A loop phenylalanine, with a glutamate, a leucine and a tyrosine close by, marked the binding site on the target, a pentapeptide repeat-containing protein from Roseobacteraceae.

The target sequence was: MKFDVKAASILSFALFAFTPMALAQMGAPTNRCDAKPRAGIDWHGCDLSHQDLSGVDLQGANLQGAKLSAAKLRGANLSKSDLREAELLGADLQNVDFSGADLRGAFLTKAQLGNNNFEGTLLEGAYFNNFQVCAVGSVGACK

The starting binder was an antibody Fv: VH: EVTLKESGPALVKPTQTLTLTCTFSGFSLTTWSVGVGWIRQPPGKALEWLANIWHNDDKYYNPSLKNRLTISKDTSKNQVVLTMTNMDPVDTATYYCARSGRFPIDVWGQGTMVTVSS VL: DIQMTQSPSSLSASVGDRVTITCLASEDITDFLAWYQQKPGKAPKLLIYAADHLQSGVPSRFSGSGSGTDYTLTISSLQPEDFATYYCQQSRSRVWTFGGGTKVEIK

A model of the two together, with the target as the first chain:
């Protein structure tokens, strides 16, 4: 399956009900924001505020512009995810893996950070949990 | 040291198009999370947000006015331009430009009064 | 868009009084809330951002509180220079809205 497969992608196969992958895709919700968390999920712009996403696998997820304020993400895998301009105000981000994620312009003000992997994380213009705005060239750390 | 200054006509006739320029210094509109916005205030009335333009050229408008507003930027000149069509006497207000962010407005221009009358 | 209902629209108070101003959002704005002070003939000035963080240079008698949809600005001991109009504003949405303002007048 290519990464450009849409949630509504019927794969041009008409609406046939089977193969292991096709069965997983037939039920793709018209409200993609209600889909269960998984790696590579397309949740861009979704309002996920206050949700408990502790420990979930969101590797490579598209969370651009997602509203995650006050969400519980403790221990989640957000490596290589797109979090550009995501709202994470007051979120519990302890033990989150952000390695290779794109956090440019993200709003992490009041977020609970701790034991985080920021290796390769893009942070330019992010509002960090201490109200610092990360400078141009912030990779791996807010400068 | 961050400053913004509005310029444009003080008097506009009904139906004409208003063009306002915001000239700013002390920051660059190429930095992530930075924008410039416009807010107006009719005499004795509340503040009304009009539009923002962001570093990446994303534009957002007050929905009640979106068909009358256009915002644009020239980052090399540190300028943002607001155009508002079909002016009416109810549009008489002080117009402010401001630096926009997630805090959300930390620096305001001094404002410019625009009167719309025959 | 998100409606901001600010109350009261005006109030009269004496120097030294404790003043509270409230702002109700039509939906949860998760602390994306700012308070501005405006004196006659002047541009507004940011007082408080992120619901409860005091902007640099603003006196400590100003404070913000609240969460969700309900937010409050408090002036603990009103000073002569605090007679002004106060506005709340939400930035949760990309479409911003201000409250209607609260004029604080000398009693």
């Amino acid at each position: 399956m290519k990464f450009d497969v849409k949630a509504a992608s019927i794969l041009s196969f008409a609406l046939f009900a089977f193969t292991p992958m096709a069965l997983a895709q037939m039920g793709a919700p018209t409200n993609r924001c209600d889909a269960k968390p998984r790696a590579g999920i397309d949740w861009h712009g979704c309002d996920l505020s206050h949700q408990d996403l502790s420990g979930v696998d969101l590797q490579g997820a598209n969370l651009q512009g997602a509203k995650l304020s006050a969400a519980k993400l403790r221990g989640a895998n957000l490596s290589k995810s797109d979090l550009r301009e995501a709202e994470l105000l007051g979120a519990d981000l302890q033990n989150v893996d952000f390695s290779g994620a794109d956090l440019r312009g993200a709003f992490l003000t009041k977020a609970q950070l701790g034991n985080n992997n920021f290796e390769g994380t893009l942070l330019e213009g992010a509002y960090f949990n201490n109200f610092q705005v990360c400078a141009v060239g912030s990779v791996g750390a807010c400068k | 040291e961050v400053t913004l200054k509005e310029s444009g006509p003080a008097l506009v006739k009904p139906t004409q198009t208003l063009t306002l320029t915001c000239t700013f210094s002390g920051f660059s509109l190429t930095t992530w999370s930075v924008g410039v916005g416009w807010i107006r205030q009719p005499p004795g009335k509340a503040l009304e947000w009009l539009a923002n333009i962001w570093h990446n050229d994303d534009k957002y408008y007050n929905p009640s006015l979106k068909n009358r507003l256009t915002i644009s930027k020239d980052t090399s000149k540190n300028q943002v331009v607001l155009t508002m069509t079909n002016m009416d006497p109810v549009d008489t207000a002080t117009y402010y430009c401001a630096r926009s962010g997630r805090f959300p407005i930390d620096v305001w221009g001094q404002g410019t009064m625009v009167t719309v009358s025959s | 868009d998100i409606q901001m209902t600010q109350s009261p629209s005006s109030l009269s108070a004496s120097v030294g009084d404790r003043v509270t101003i409230t702002c109700l959002a039509s939906e949860d704005i998760t602390d994306f809330l700012a308070w501005y002070q405006q004196k006659p003939g002047k541009a507004p000035k940011l007082l408080i951002y992120a619901a409860d963080h005091l902007q640099s240079g603003v006196p400590s008698r100003f404070s913000g509180s609240g969460s969700g949809t309900d937010y409050t600005l408090t002036i603990s001991s009103l000073q002569p220079e605090d007679f002004a109009t106060y506005y709340c504003q939400q930035s949760r949405s990309r479409v911003w809205t201000f409250g209607g303002g609260t004029k604080v007048e000398i009693k």

All structures and statements about binding here came from computation, not measurement. Numbering ran sequentially along each chain. Binder residues carry the prefix VH or VL, and unprefixed residues belong to the target. Each round altered the template, the best design up to that point.

That phenylalanine, F107, initially lay against VH R102, VH F103 and VL F32. Around them, VL D31 and VL D52 formed salt bridges with K110, VL R92 did so with D47 and E87, and VL D28 hydrogen-bonded to H50.

## Round 1: VL F32R

Arginine replaced VL F32, a CDR-L1 ring that rested on E87, L89 and F107. The variant ranked far worse and could not be placed reliably on the target. Although arginine might have paired with E87, it probably made a poor cover for the nonpolar L89 and F107.

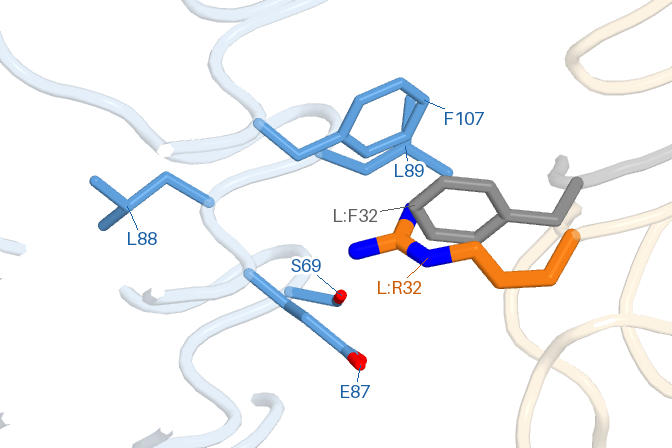
VL F32R is shown near E87, L89 and F107, with the old side chain gray, the new one orange and target residues blue. Dashes in these pictures mark polar contacts in a single prediction; the description keeps to bonds found in a majority of the models.

## Round 2: VH S33H and VL Y49S

VH S33 in CDR-H1, hydrogen-bonded to G125 and Y127, became histidine, while framework residue VL Y49, against F131, became serine. The calculation disfavored the pair. The histidine contacted E85, G105 and Y127 and bonded to the G105 backbone, but the original hydrogen bonds disappeared, as did the one between VH R102 and Y127. The new serine only grazed F131. Either substitution could have been responsible.

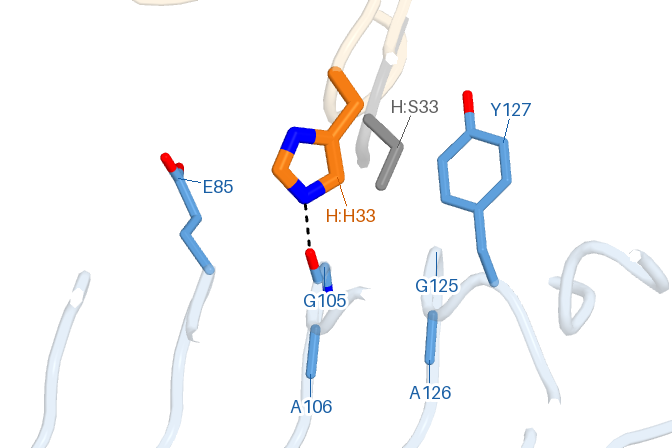
VH S33H is shown with E85, G105, G125 and Y127.

## Round 3: VH R102Q

Glutamine replaced VH R102 in CDR-H3, which formed a salt bridge with E87 and lay along F107 and Y127. This substitution was expected to reduce affinity sharply, and no dependable complex emerged. The shorter, neutral amide presumably gave up the ion pair without offering the two rings enough packing in return.

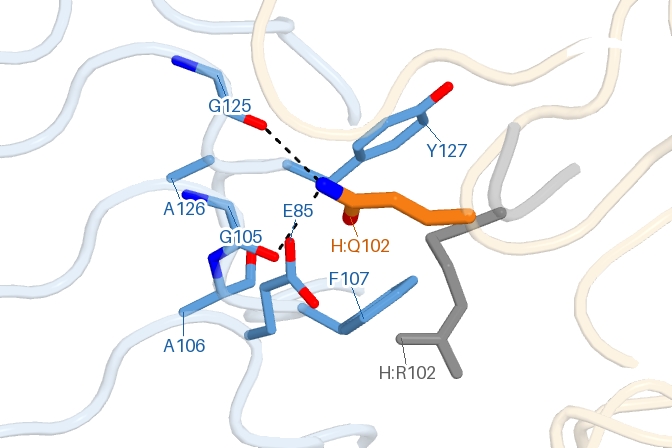
VH R102Q is shown with E85, F107 and Y127.

## Round 4: VL H53W

VL H53, a CDR-L2 residue touching F131, was enlarged to tryptophan. The design ranked worse than the template. The indole contacted K110 instead of F131 and may have been too bulky to sit comfortably beside a lysine already held by two VL aspartates.

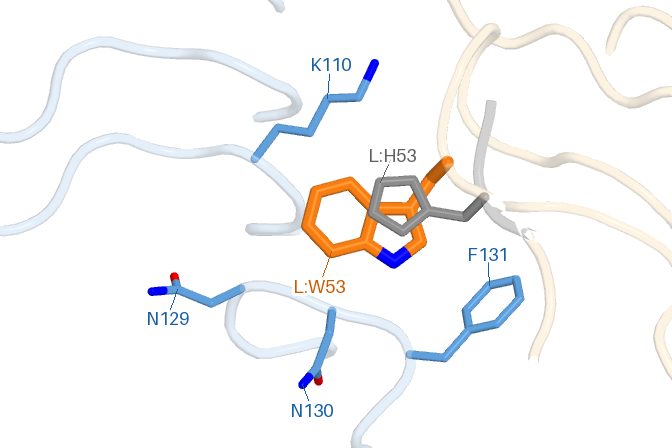
VL H53W is shown with K110, N130 and F131.

## Round 5: VL F32K

Lysine took the place of VL F32 against E87, L89 and F107. It was strongly disfavored by the calculation, which found no reliable binding geometry. Together with the arginine result, this suggested that a flexible, charged chain could not stand in for a ring on this largely nonpolar patch.

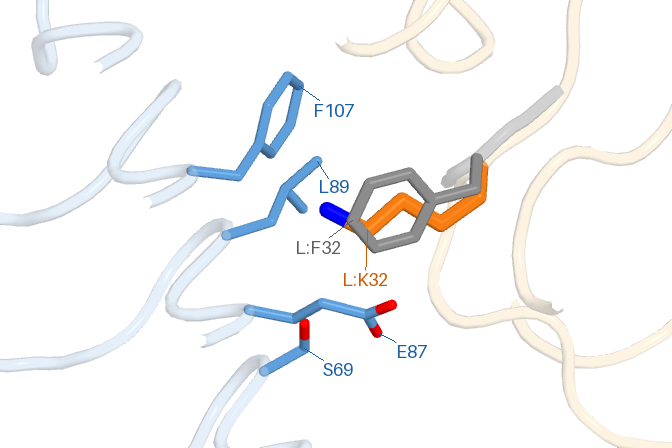
VL F32K, laid onto the earlier design's pose, is shown with E87, L89 and F107.

## Round 6: VH T31A, VH S33R and VL F32Y

Alanine replaced VH T31, which brushed E124; arginine replaced VH S33, bonded to G125 and Y127; and tyrosine replaced VL F32 over E87, L89 and F107. The combination ranked far worse, and its position on the target was uncertain. Crowding by the arginine or burial of the tyrosine hydroxyl were plausible causes, but neither was tested alone.

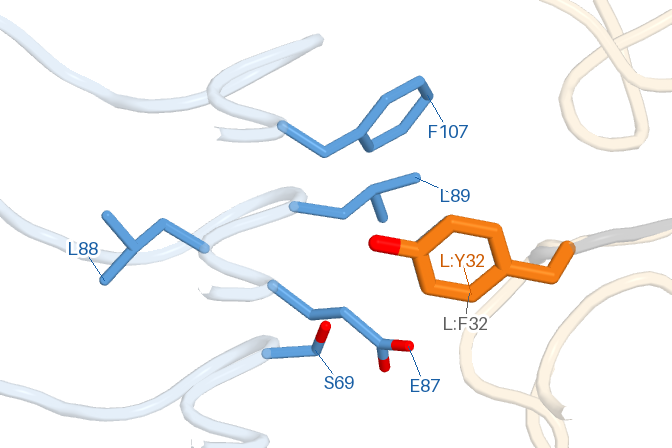
VL F32Y, superimposed on the earlier design's pose, is shown with S69, E87, L89 and F107.

## Round 7: VL T30R

VL T30 in CDR-L1, in marginal contact with H50, S69 and L89, became arginine. A large reduction in affinity was expected. No trustworthy structure was available to explain it, although a long cation might have been crowded here or repelled by nearby K67.

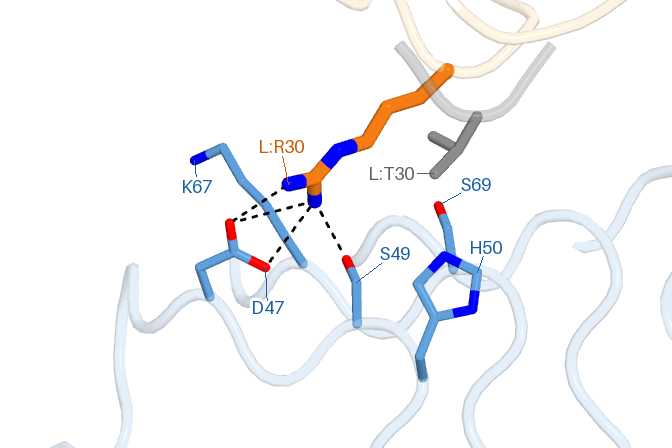
VL T30R is shown with H50, K67 and S69.

## Round 8: VH W32R, VH D58K and VH F103M

VH W32 in CDR-H1, spread across R84, E85, R104 and E124, became arginine. VH D58 in CDR-H2, without a stable target contact, became lysine, and VH F103, against F107 and Y127, became methionine. The calculation disfavored the set.

The arginine paired with E85 but sat near the like charges of R84 and R104. The methionine kept only Y127, the lysine found no partner, and VL R92 lost its bridge to E87. Repulsion and reduced aromatic packing may both have contributed.

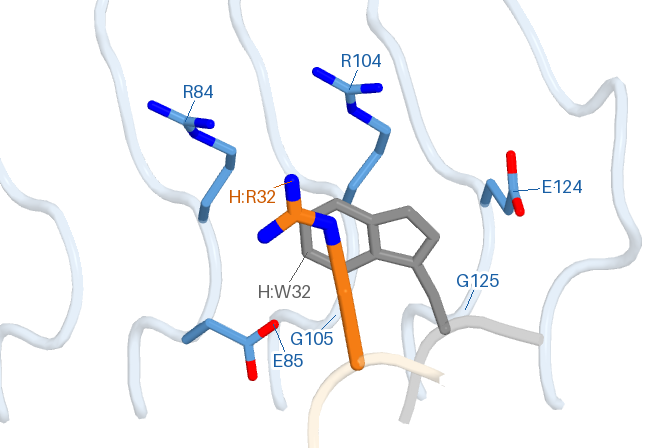
VH W32R is shown with R84, E85, R104 and E124.

## Round 9: VL H53L

Leucine replaced VL H53 beside F131. The substitution was expected to enhance affinity, and the variant became the template. Like the earlier tryptophan, leucine traded F131 for K110, so the change of partner could not explain the gain. Its smaller aliphatic side chain perhaps fitted the hydrocarbon stem of the lysine more easily.

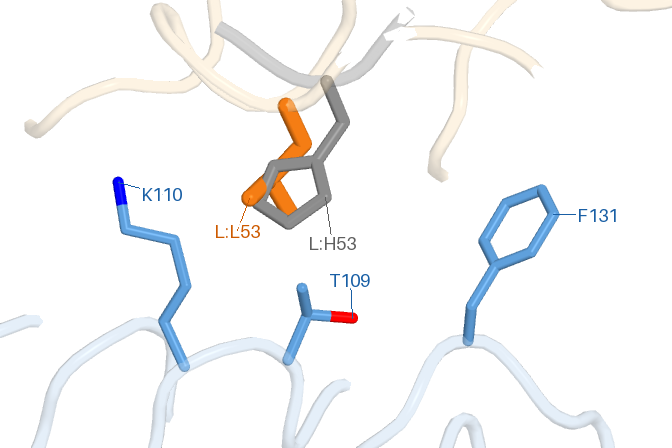
VL H53L is shown with T109, K110 and F131.

## Round 10: VH W32Y

Tyrosine replaced VH W32, which covered R84, E85, R104 and E124. The ranking was essentially unchanged, and the template was retained. Tyrosine contacted E85, R104 and G105, while VH S33 lost its packing against Y127. A smaller aromatic residue apparently sufficed on this surface of mixed charge.

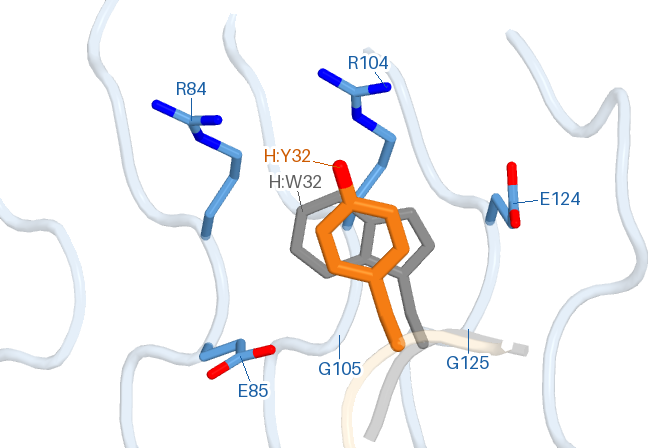
VH W32Y is shown with E85, R104 and G105.

## Round 11: VH G101E and VH F103W

In CDR-H3, glutamate replaced VH G101, which scarcely reached Y127, and tryptophan replaced VH F103, by then touching F107, Y127 and F131. The pair was heavily disfavored by the calculation and yielded no credible pose. Added bulk, the new charge or lost glycine flexibility could each have disturbed the loop.

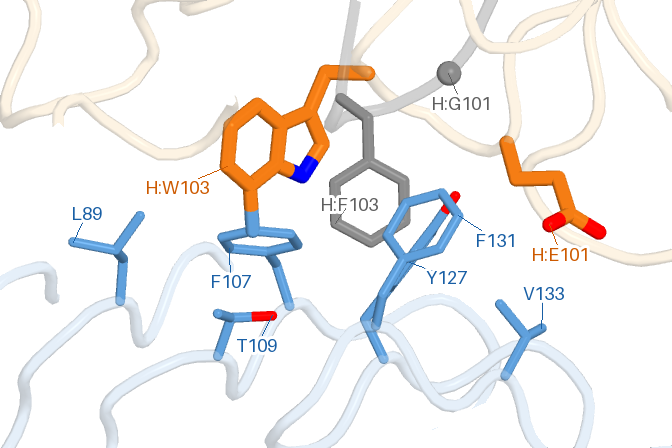
VH F103W and VH G101E are shown with F107, Y127 and F131.

## Round 12: VH W32Y and VH F103L

VH W32, over R84, E85, R104 and E124, again became tyrosine, while VH F103, against F107, Y127 and F131, became leucine. The variant ranked about level with the template and was not adopted. Tyrosine met R104 and G105, and leucine met T109. VH R99 picked up F131 as VL Y49 moved from it to N130, a rearrangement that may have offset the lost ring contacts.

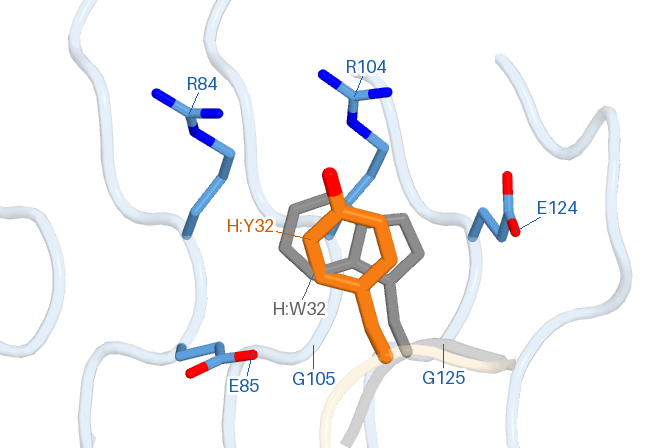
VH W32Y is shown with R104, G105 and E124.

## Round 13: VH W32Y, VH R102K and VL F32W

Tyrosine once more replaced VH W32 on the charged patch around R104. Lysine replaced VH R102, which engaged E87, F107 and Y127, and tryptophan replaced VL F32 on E87, L89 and F107. The calculation favored this design, and all three substitutions entered the template.

VL W32 preserved the packing of the old ring and added a hydrogen bond to S69. VH Y32 contacted R104, G105 and E124, while VH K102 kept only F107. The indole, both a broad ring and a hydrogen-bond donor, plausibly helped, but its contribution was not isolated.

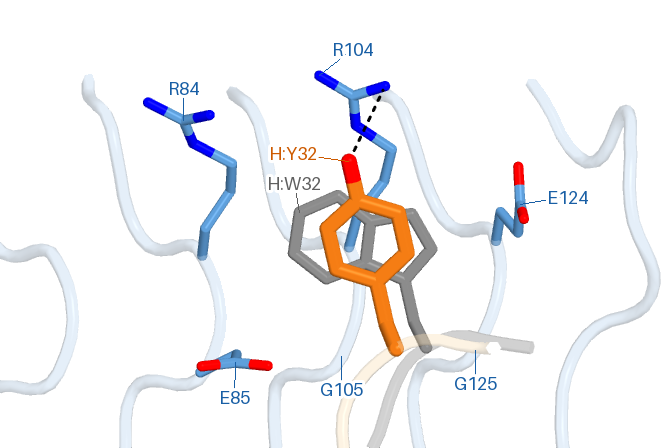
VH W32Y is shown with E85, R104, G105 and E124.

## Round 14: VH K102R and VL T30S

VH K102, resting on F107, reverted to arginine, and VL T30, now against H50 and S69, became serine. Together they were expected to reduce affinity. Arginine restored the E87 salt bridge, and serine exchanged the threonine packing for a hydrogen bond to H50. These polar contacts may not have repaid the cost of shedding water or losing a methyl group, though the two effects could not be separated.

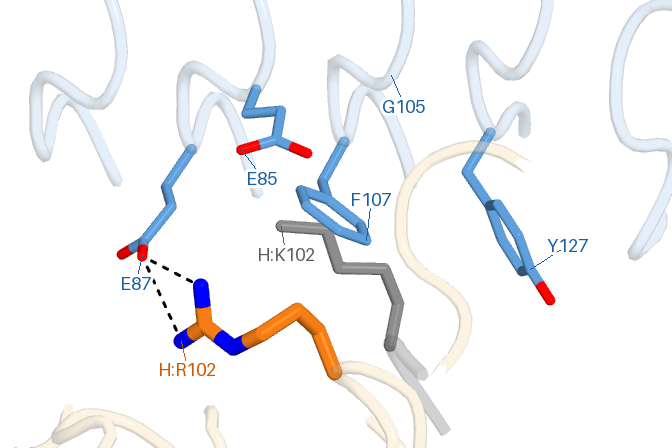
VH K102R is shown with E87, F107 and Y127.

## Round 15: VL Y49I

Isoleucine replaced VL Y49, the framework neighbor of F131. Predicted affinity stayed about the same, so the template kept its tyrosine. Isoleucine also reached F131, suggesting that nonpolar contact mattered more here than aromaticity.

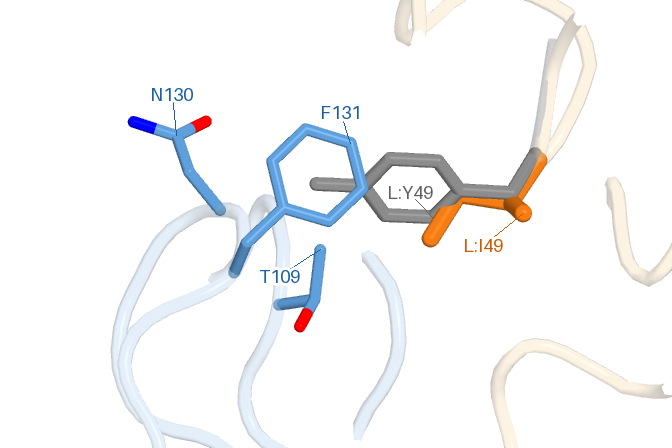
VL Y49I is shown with T109, N130 and F131.

## Round 16: VH G101T and VH K102Y

Threonine replaced VH G101, which had no persistent target contact, and tyrosine replaced VH K102 on F107. The design ranked better and became the template. Tyrosine lay against both F107 and Y127 and hydrogen-bonded to the G105 backbone. VH F103 regained F107, while VL R92 lost a hydrogen bond to S49. Aromatic packing offered a likely explanation, although the threonine, still without a steady contact, might have shaped the loop.

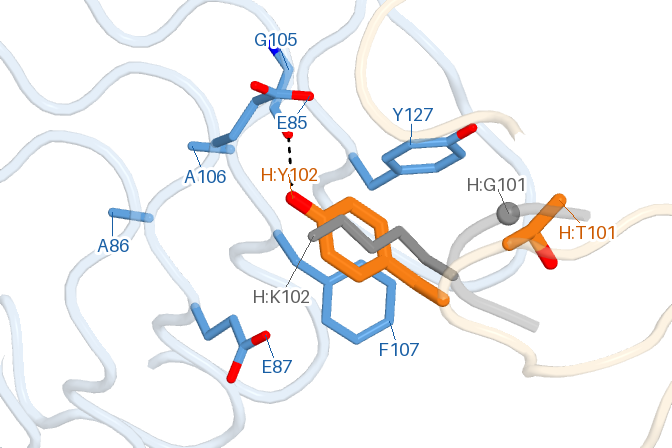
VH K102Y and VH G101T are shown with G105, F107 and Y127.

## The resulting design

The best design came from round 16 and ranked far better than the start, with a confidently predicted interface. It carried VH W32Y, VH G101T, VH R102Y, VL F32W and VL H53L.

Its sequence was: VH: EVTLKESGPALVKPTQTLTLTCTFSGFSLTTYSVGVGWIRQPPGKALEWLANIWHNDDKYYNPSLKNRLTISKDTSKNQVVLTMTNMDPVDTATYYCARSTYFPIDVWGQGTMVTVSS VL: DIQMTQSPSSLSASVGDRVTITCLASEDITDWLAWYQQKPGKAPKLLIYAADLLQSGVPSRFSGSGSGTDYTLTISSLQPEDFATYYCQQSRSRVWTFGGGTKVEIK

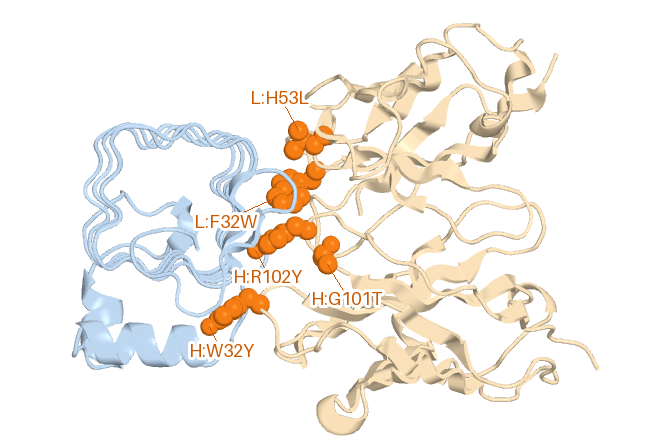
The whole final complex is shown with the target pale blue, the binder pale orange and side chains differing from the start as orange spheres.

## What the predictions favored

The predictions favored aromatic cover for F107 and its neighbors, ideally from rings that also made a hydrogen bond: VL W32 to S69 and VH Y102 to G105. Both arrived alongside other substitutions. VH F103 completed this cluster, although leucine was tolerated in one combination, and the final interface had no salt bridge to E87.

Around that core, the calculation accepted tyrosine or tryptophan at VH 32 against R104, and tyrosine or isoleucine at VL 49 against F131, and it preferred leucine at VL 53 beside K110. Polar residues held the modelled rim: VL D31 and VL D52 paired with K110, VL R92 with D47, VL D28 with H50, and VH S33 and VH H55 with E85.

The clearest changes to avoid were long cations at VL 30 or VL 32, glutamine at VH 102 and, less severely, tryptophan at VL 53. Evidence against larger residues at VH 33, arginine at VH 32, glutamate at VH 101 and tryptophan at VH 103 came only from combinations. Overall, the predictions favored well-fitted rings at the center of the site, with the existing charge pairs kept at its edge.